Shaping a nanobody against a glyoxalase superfamily protein

The surface covered by this nanobody includes a loop bearing an aspartate and a phenylalanine, a second acidic stretch, and the tail of the chain. It belongs to a Glyoxalase/Bleomycin resistance protein/Dioxygenase superfamily protein from Alphaproteobacteria. All structures and binding outcomes here are computed predictions, not laboratory measurements.

Target: MTAALGRIVIYTKKIDQMAEFYSRHFGFSVHRPDGDRLVELRPRDFGLTILLHPAAAPQAEGQSLIKLVFDIEDVGSFCARSRANGLTFGKIHQADGYVFANARDPSRNPIQISSRAFAQP

Starting nanobody, numbered sequentially along its chain: QVQLVESGGGLVQAGGSLKVSCAASGRGIGRRIMAWFRQAPGKEREFVSGIDYGGRTLYADSVKGRFTISRDNTKNTVSLQMDSLKPEDTAVYYCAAAGGYAGSAVDPDNYKYWGQGTQVTVSS

Modelled complex:
Amino acid sequence: MTAALGRIVIYTKKIDQMAEFYSRHFGFSVHRPDGDRLVELRPRDFGLTILLHPAAAPQAEGQSLIKLVFDIEDVGSFCARSRANGLTFGKIHQADGYVFANARDPSRNPIQISSRAFAQP
Amino acid sequence: QVQLVESGGGLVQAGGSLKVSCAASGRGIGRRIMAWFRQAPGKEREFVSGIDYGGRTLYADSVKGRFTISRDNTKNTVSLQMDSLKPEDTAVYYCAAAGGYAGSAVDPDNYKYWGQGTQVTVSS
């Protein structure tokens, strides 16, 4: 028996902006349980839950050494749709057998879309 | 390039059981969301069941408690065990593989690869 990674906690000063961002661009549903300080971003069907936790006022944004990666085979089409919806990724980079593009969320945390998961046998 | 081949369809009496299987080949099969859809004559293709790469499952309300999806990543197969079959389950059953997931698992537009389908017929 092993434990599964089920949740990621993101500290942010911009809880509402972050909830809207992940909902709009990545399809999360937003849940605000009564009596709970955390906002839950639940995947619509599959995936990990993101918990948004209030950050202290002096905490700097954009300091994460962790990047959230979303698997998509057609990175180009995703970038185009995201731009139309208000999220611009950087350039599409060609790696060995896959492509990826980077952006930042409203708290300046790095995020990526990548086809790497689909490039290997 | 991903290829999907369904098998196991056939004729079965109402109340009976049938198992359909999907043999998958191609890049990244074990890392893809896999699903079964079905299409009855004159109707739109509809979601039946899905399974992610971690083994989490999703079912349409009409089949919950009767159908069980499973996958075997060592053999690259996805199976749908169908119990307590009803005439309304009569359809061509399609295996589908996602190219990523940015929306609802029940939306066929989120699936890039499709098999040719296998006919399931449930007689009264």

The binder's first binding loop, CDR1, hydrogen bonds to the backbone of the target's tail, A117 to P121, through R27, G28 and R31. Binder residues I33, D52, R56 and L58 gather around target F46. In CDR3, Y101, S104 and A105 hydrogen bond to target D45, while binder R32, G99, K112 and Y113 converge on target E73. Each trial alters the working design, the best sequence so far, and is compared with it.

Trial 1 introduces G28S, R56Y and G103Y, and predicted binding deteriorates. Beforehand, binder G28 and R56 hydrogen bond to the backbone of target Q120 and G47 respectively, and G103 grazes target D45. The variant cannot be placed reliably, so its contacts are unknown. Replacing glycines may restrict the shapes the loops can adopt.

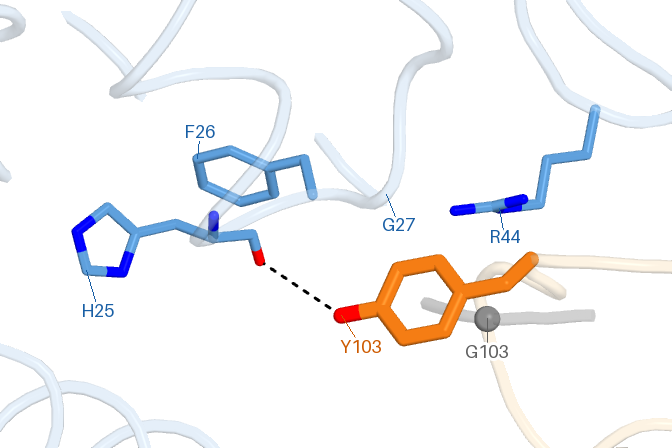
G103Y near target H25, F26, G27 and R44, with the old side chain gray, the new one orange and target residues blue. Each close-up shows one of several predicted models, with close polar atoms joined by dashes; some don't hold up in repeat predictions, and the text doesn't count them.

Trial 2 combines A98V and S104Y. Next to the working design, the variant is predicted to bind far worse. Binder A98 has no stable contact to lose, whereas S104 offers its hydroxyl to target D45. Tyrosine carries its hydroxyl much farther out and may miss that partner, but no dependable pose emerges to confirm this.

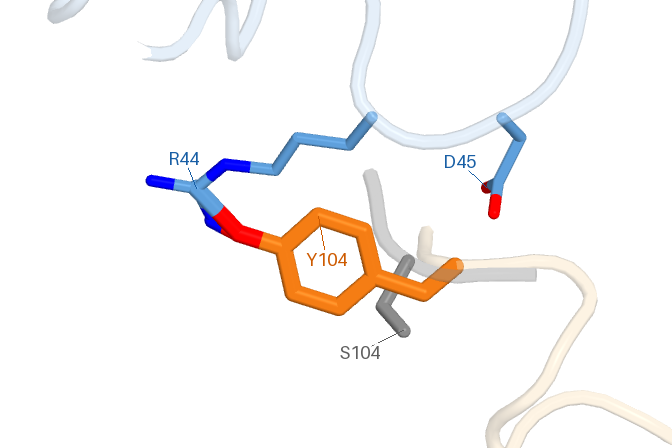
S104Y beside target R44 and D45.

With R56I and G100D in place in trial 3, the target is expected to be engaged far worse. Isoleucine lacks the hydrogen bond donors that binder R56 can offer target G47. Binder G100 lies close to target D71 and E73, where an aspartate might be repelled, although the variant's position is too uncertain to tell.

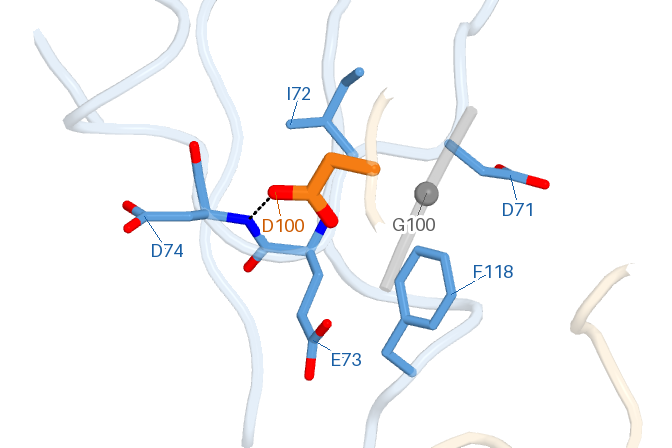
G100D with target D71, I72, E73, D74 and F118.

Trial 4 makes R31S and G50A, and predicted binding improves. Binder R31 hydrogen bonds to the backbone of target A117, Q120 and P121; serine keeps only the bond and contact with A117. At binder position 50, an added methyl group turns a glancing approach to target F46 into direct packing. That snugger fit may outweigh the lost bonds, though neither substitution is tested alone. Both enter the working design.

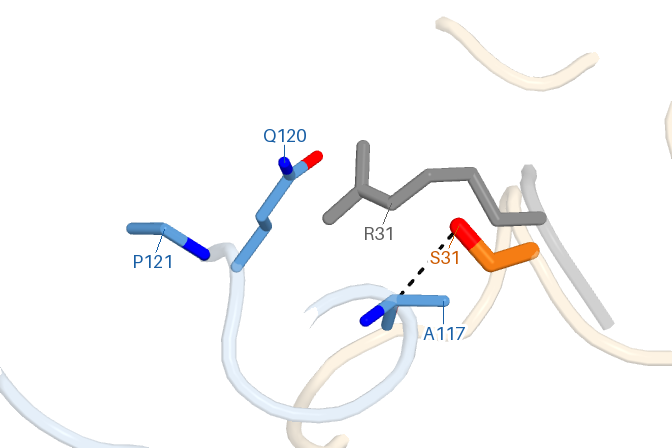
R31S with target A117, Q120 and P121.

In trial 5, the D52I and A105I variant is predicted to bind far worse than the working design. Both original residues rest against target F46, and the backbone of binder A105 hydrogen bonds to target D45. No trustworthy pose results. Branched side chains may fit poorly here, however well their hydrophobicity suits a phenylalanine.

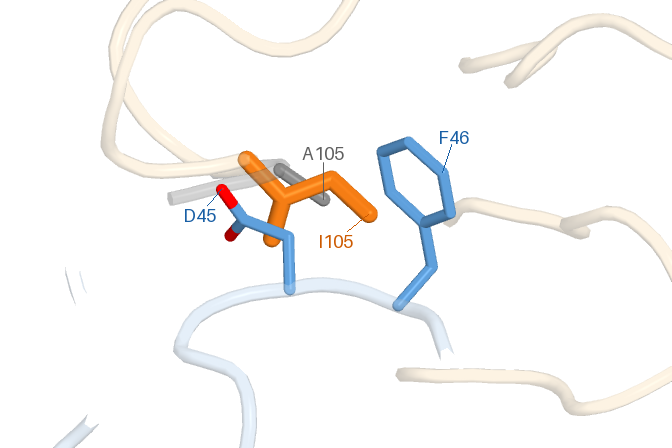
A105I beside target D45 and F46.

With G28A and S104D, trial 6 gives far worse modelled engagement. Binder A28 loses glycine's backbone hydrogen bond to target Q120, and neighbouring R27 loses its bond to target A119. Binder D104 forms a salt bridge with target R44, but exchanges serine's hydrogen bond to target D45 for a close approach of negative charges. Repulsion and the loosened tail could both contribute.

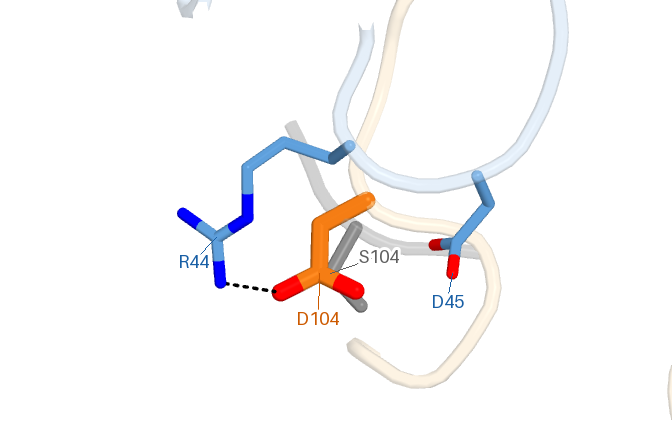
S104D beside target R44 and D45.

After R27P and L58F in trial 7, predicted binding deteriorates sharply. In the working design, binder R27 hydrogen bonds to the backbone of target A119 and L58 leans on target D45. Proline cannot donate a hydrogen bond, and phenylalanine needs more room than leucine. Either could matter, but the variant's placement is unresolved.

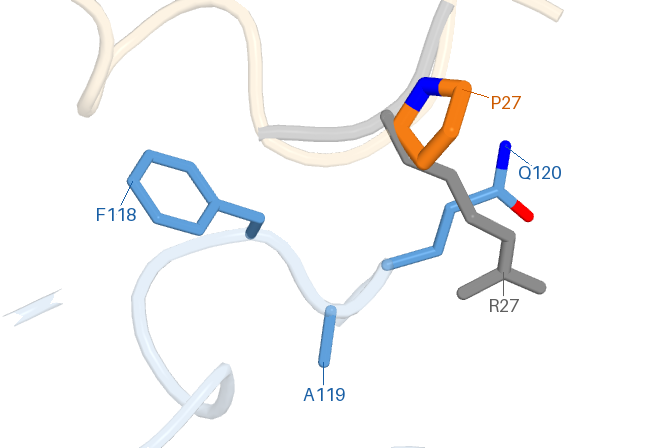
R27P with target F118, A119 and Q120.

Trial 8 pairs G28L with R32W. Next to the working design, its computed binding is far worse. Binder G28 ordinarily bonds to the backbone of target Q120, while R32 forms a salt bridge with target E73 and lies against target F118. Tryptophan cannot supply that charge, and leucine may distort the loop; the new contacts cannot be assigned.

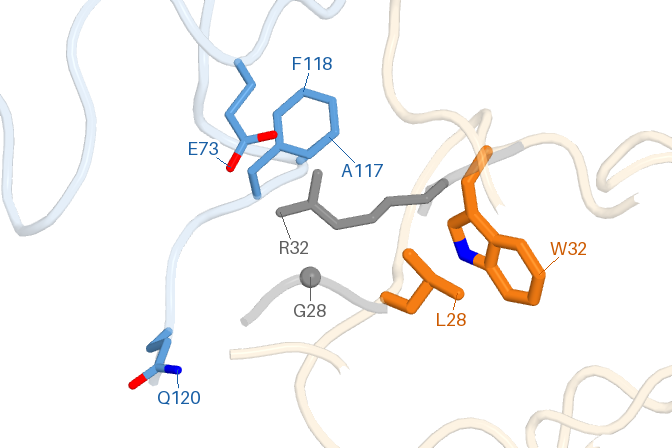
R32W and G28L with target E73, A117, F118 and Q120.

With G28R, S31Y and G99L in trial 9, the target is predicted to be engaged far worse. The replaced residues hydrogen bond to the backbone of target Q120, A117 and E73 respectively. Such bonds require the chains to approach closely, which large side chains could prevent. The variant finds no convincing pose.

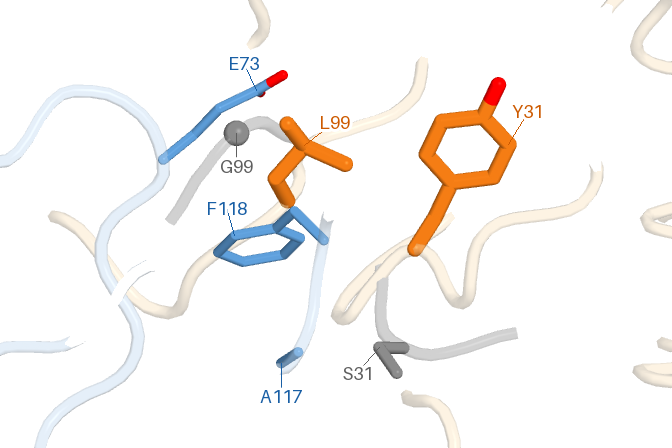
G99L and S31Y near target E73, A117 and F118, with the variant laid onto the earlier design's pose.

Trial 10 makes G28A and A50F, and expected binding deteriorates greatly. Binder A50 already touches target F46, so a whole ring may crowd that site. Alanine at binder position 28 again puts the bond to target Q120 at risk. Without a reliable pose, both explanations remain open.

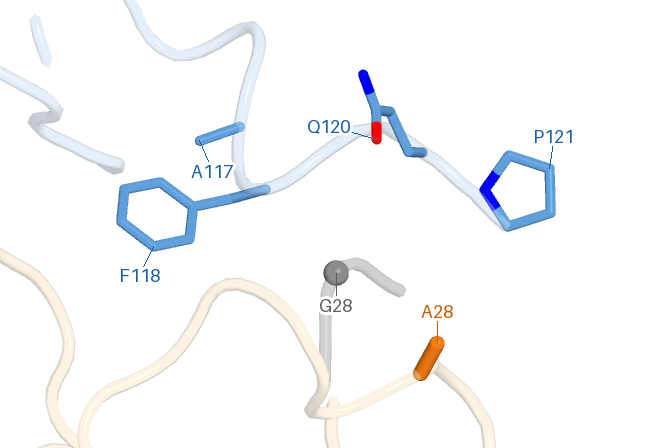
G28A near target A117, F118, Q120 and P121, with the variant superposed on the earlier design's pose.

The trial 11 variant, carrying D52V, G100S and G103E, is predicted to bind far worse than the working design. Binder D52 flanks target F46, G100 skims target D71, I72 and F118, and G103 skims target R44 and D45. The new arrangement is uncertain, but the glycines may matter more for loop shape than for these faint contacts.

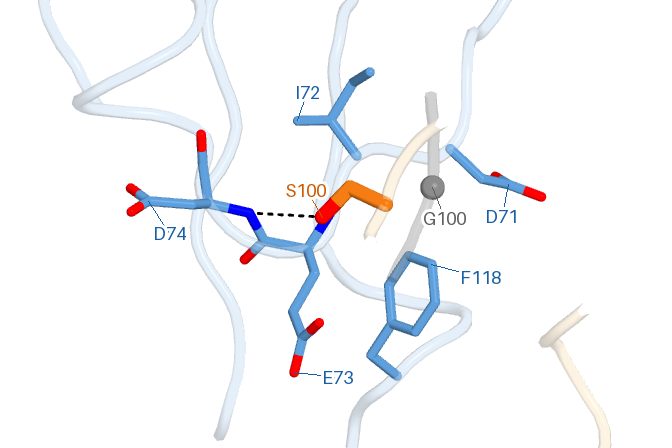
G100S with target D71, I72, E73, D74 and F118.

With R32Y, I33V and S104T in trial 12, modelled engagement is worse. Binder Y32 still meets target F118 but trades the salt bridge with target E73 for a hydrogen bond and packing. V33 retains contact with target F46, and T104 retains the bond to target D45. Elsewhere, binder R27 shifts its hydrogen bond from target A119 to F118, which binder S31 now also touches, while binder G28 and A105 let go of target Q120 and F46 respectively. Local contacts survive, apparently at a cost to the wider fit.

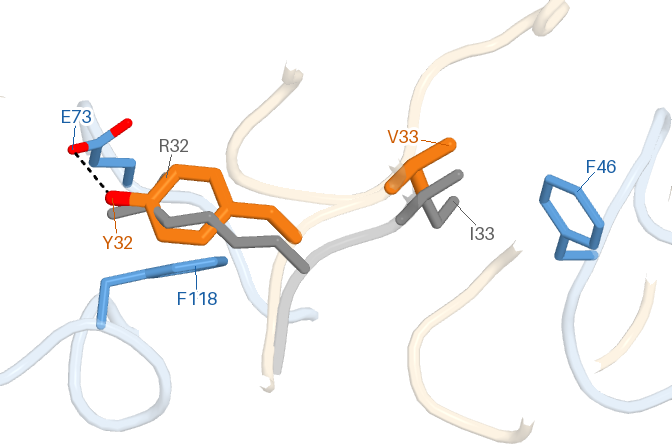
R32Y and I33V with target F46, E73 and F118.

Trial 13 introduces R56D and Y101I, and predicted binding improves. Binder D56 stays against target F46 but gives up the bond to target G47. Binder Y101, by now only brushing target D71 and I72, becomes an isoleucine with no persistent contact. Binder S31 gains packing against target F118, yet the contacts do not readily explain the improvement. Both substitutions are carried forward.

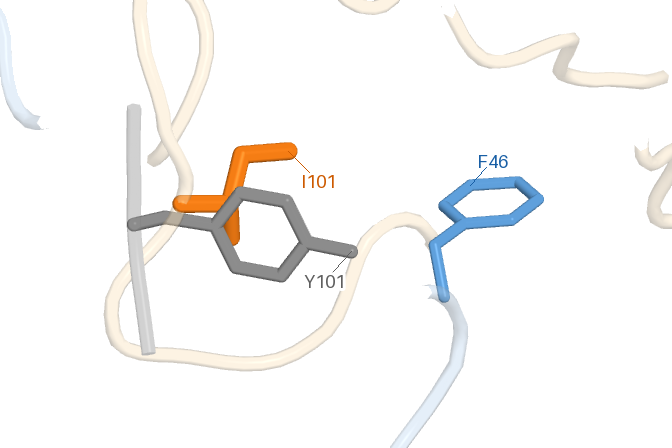
Y101I shown with target F46.

Trial 14 combines I101L, S104R and D109N. Next to the working design, the variant is predicted to bind better. Binder S104 has only marginal contact with target R44 and D45 at this stage; arginine lies against both and forms a salt bridge with D45. That pairing plausibly outweighs the nearby positive charge of target R44. Binder L101 lightly touches target D45, F46 and I72, and position 109 makes no steady contact before or after. Their separate effects are unknown, and all three join the working design.

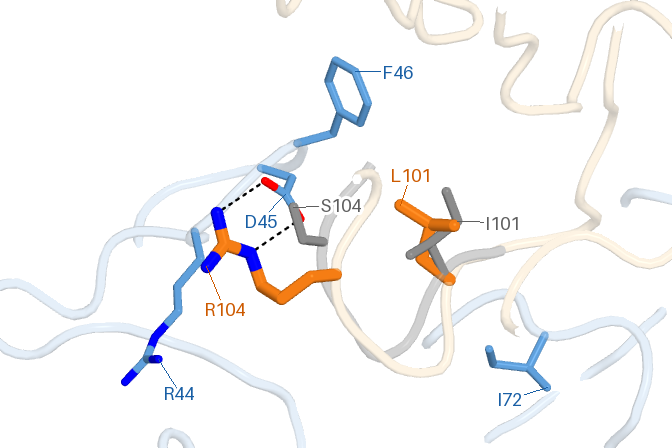
S104R and I101L with target R44, D45, F46 and I72.

With I33R and D52E in trial 15, the target is expected to be engaged far worse. Both original side chains border target F46. Longer, charged replacements probably suit its nonpolar ring poorly, though no well-defined complex is available to show how.

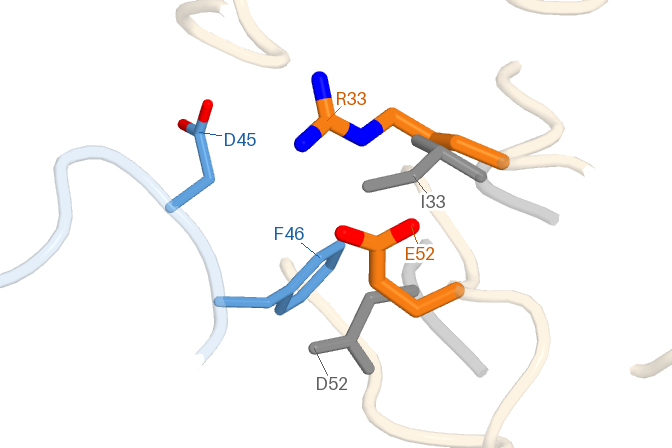
I33R and D52E beside target D45 and F46.

After I51N, G103T and Y113H in trial 16, computed binding deteriorates sharply. Binder position 51 still just reaches target F46, T103 grazes target F26, G27 and R44 as well as D45, and H113 keeps the hydrogen bond to target E73 without tyrosine's packing. Binder L101 gains contact with target F70 and a backbone bond to target D71. At the tail, binder R27 now touches target Q120, but the bonds to target A119 and Q120 disappear, as does binder S31's contact with target F118. The binder seems to shift at CDR1's expense.

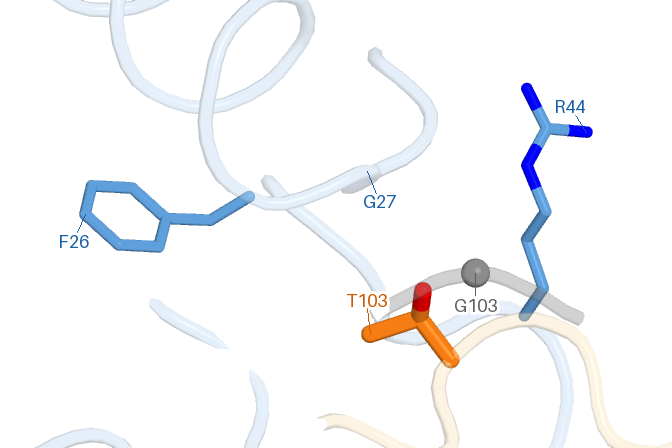
G103T near target F26, G27 and R44, with the old binder laid onto the new pose.

In trial 17, the A50L and T57D variant is predicted to bind far worse than the working design. Binder A50 sits against target F46, while T57 scarcely reaches it. The variant has no credible pose. As with phenylalanine earlier, leucine may be too large for position 50, although the added charge could also contribute.

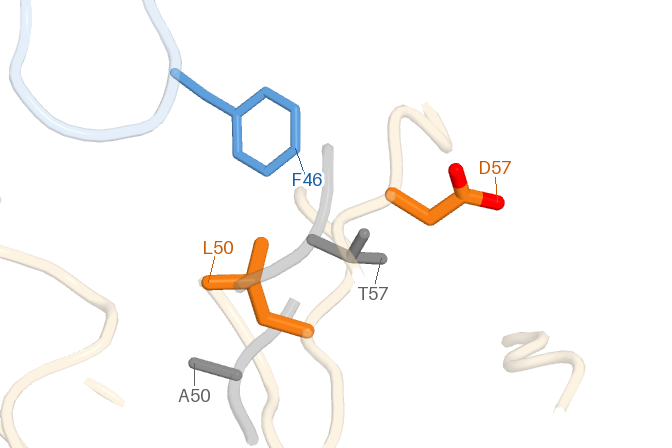
A50L and T57D with target F46.

With I33L and I51G in trial 18, predicted engagement is far worse. Binder L33 still meets target F46, and G51 loses isoleucine's faint contact with it. Farther away, the hydrogen bonds to target A119 and Q120 vanish, and binder S31 switches to its backbone to bond with target A117. New packing of binder R27 against target Q120 and binder K112 against target E73 apparently does not compensate.

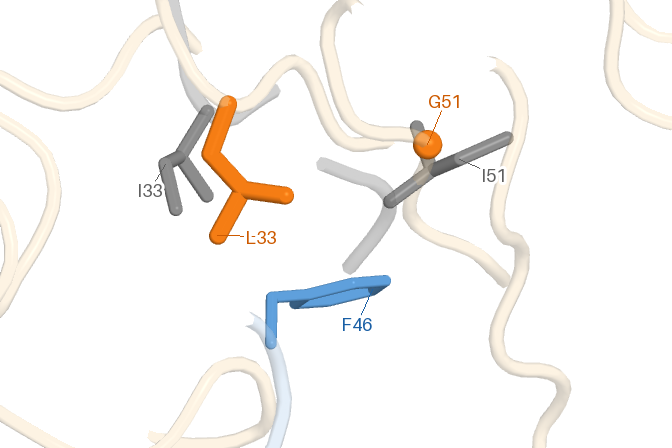
I33L and I51G with target F46.

The best design overall is that of trial 14, carrying R31S, G50A, R56D, Y101L, S104R and D109N relative to the start. It is predicted to bind far better than the starting nanobody, and its interface is modelled with confidence.

Final sequence: QVQLVESGGGLVQAGGSLKVSCAASGRGIGSRIMAWFRQAPGKEREFVSAIDYGGDTLYADSVKGRFTISRDNTKNTVSLQMDSLKPEDTAVYYCAAAGGLAGRAVDPNNYKYWGQGTQVTVSS

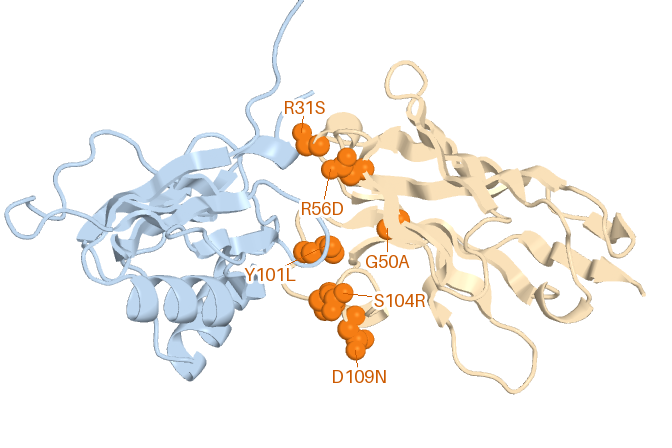
The whole final complex, with the target pale blue, the binder pale orange and side chains that differ from the start as orange spheres.

The predictions favor a binder that holds three parts of this target together. At the tail, they favor binder R27, glycine at 28 and a small polar serine at 31, bonding to the backbone of target A119, Q120 and A117. At target E73, they favor the positive charge of binder R32, the ring and hydroxyl of Y113, and the backbone of G99. In the target's loop, F46 is best surrounded by binder I33, a small alanine at 50, short aspartates at 52 and 56, and L58, while target D45 pairs with an arginine at binder position 104 and the backbone of A105.

The predictions argue against replacing binder glycines 28, 99, 100 and 103, putting a large side chain at 50, or bringing negative charge close to target D45 or E73. Because substitutions always come in groups, these preferences are inferences. The most consistent warning concerns the tail: every variant seen to lose the hydrogen bonds to target A119 and Q120 is predicted to bind worse, whatever it gains elsewhere.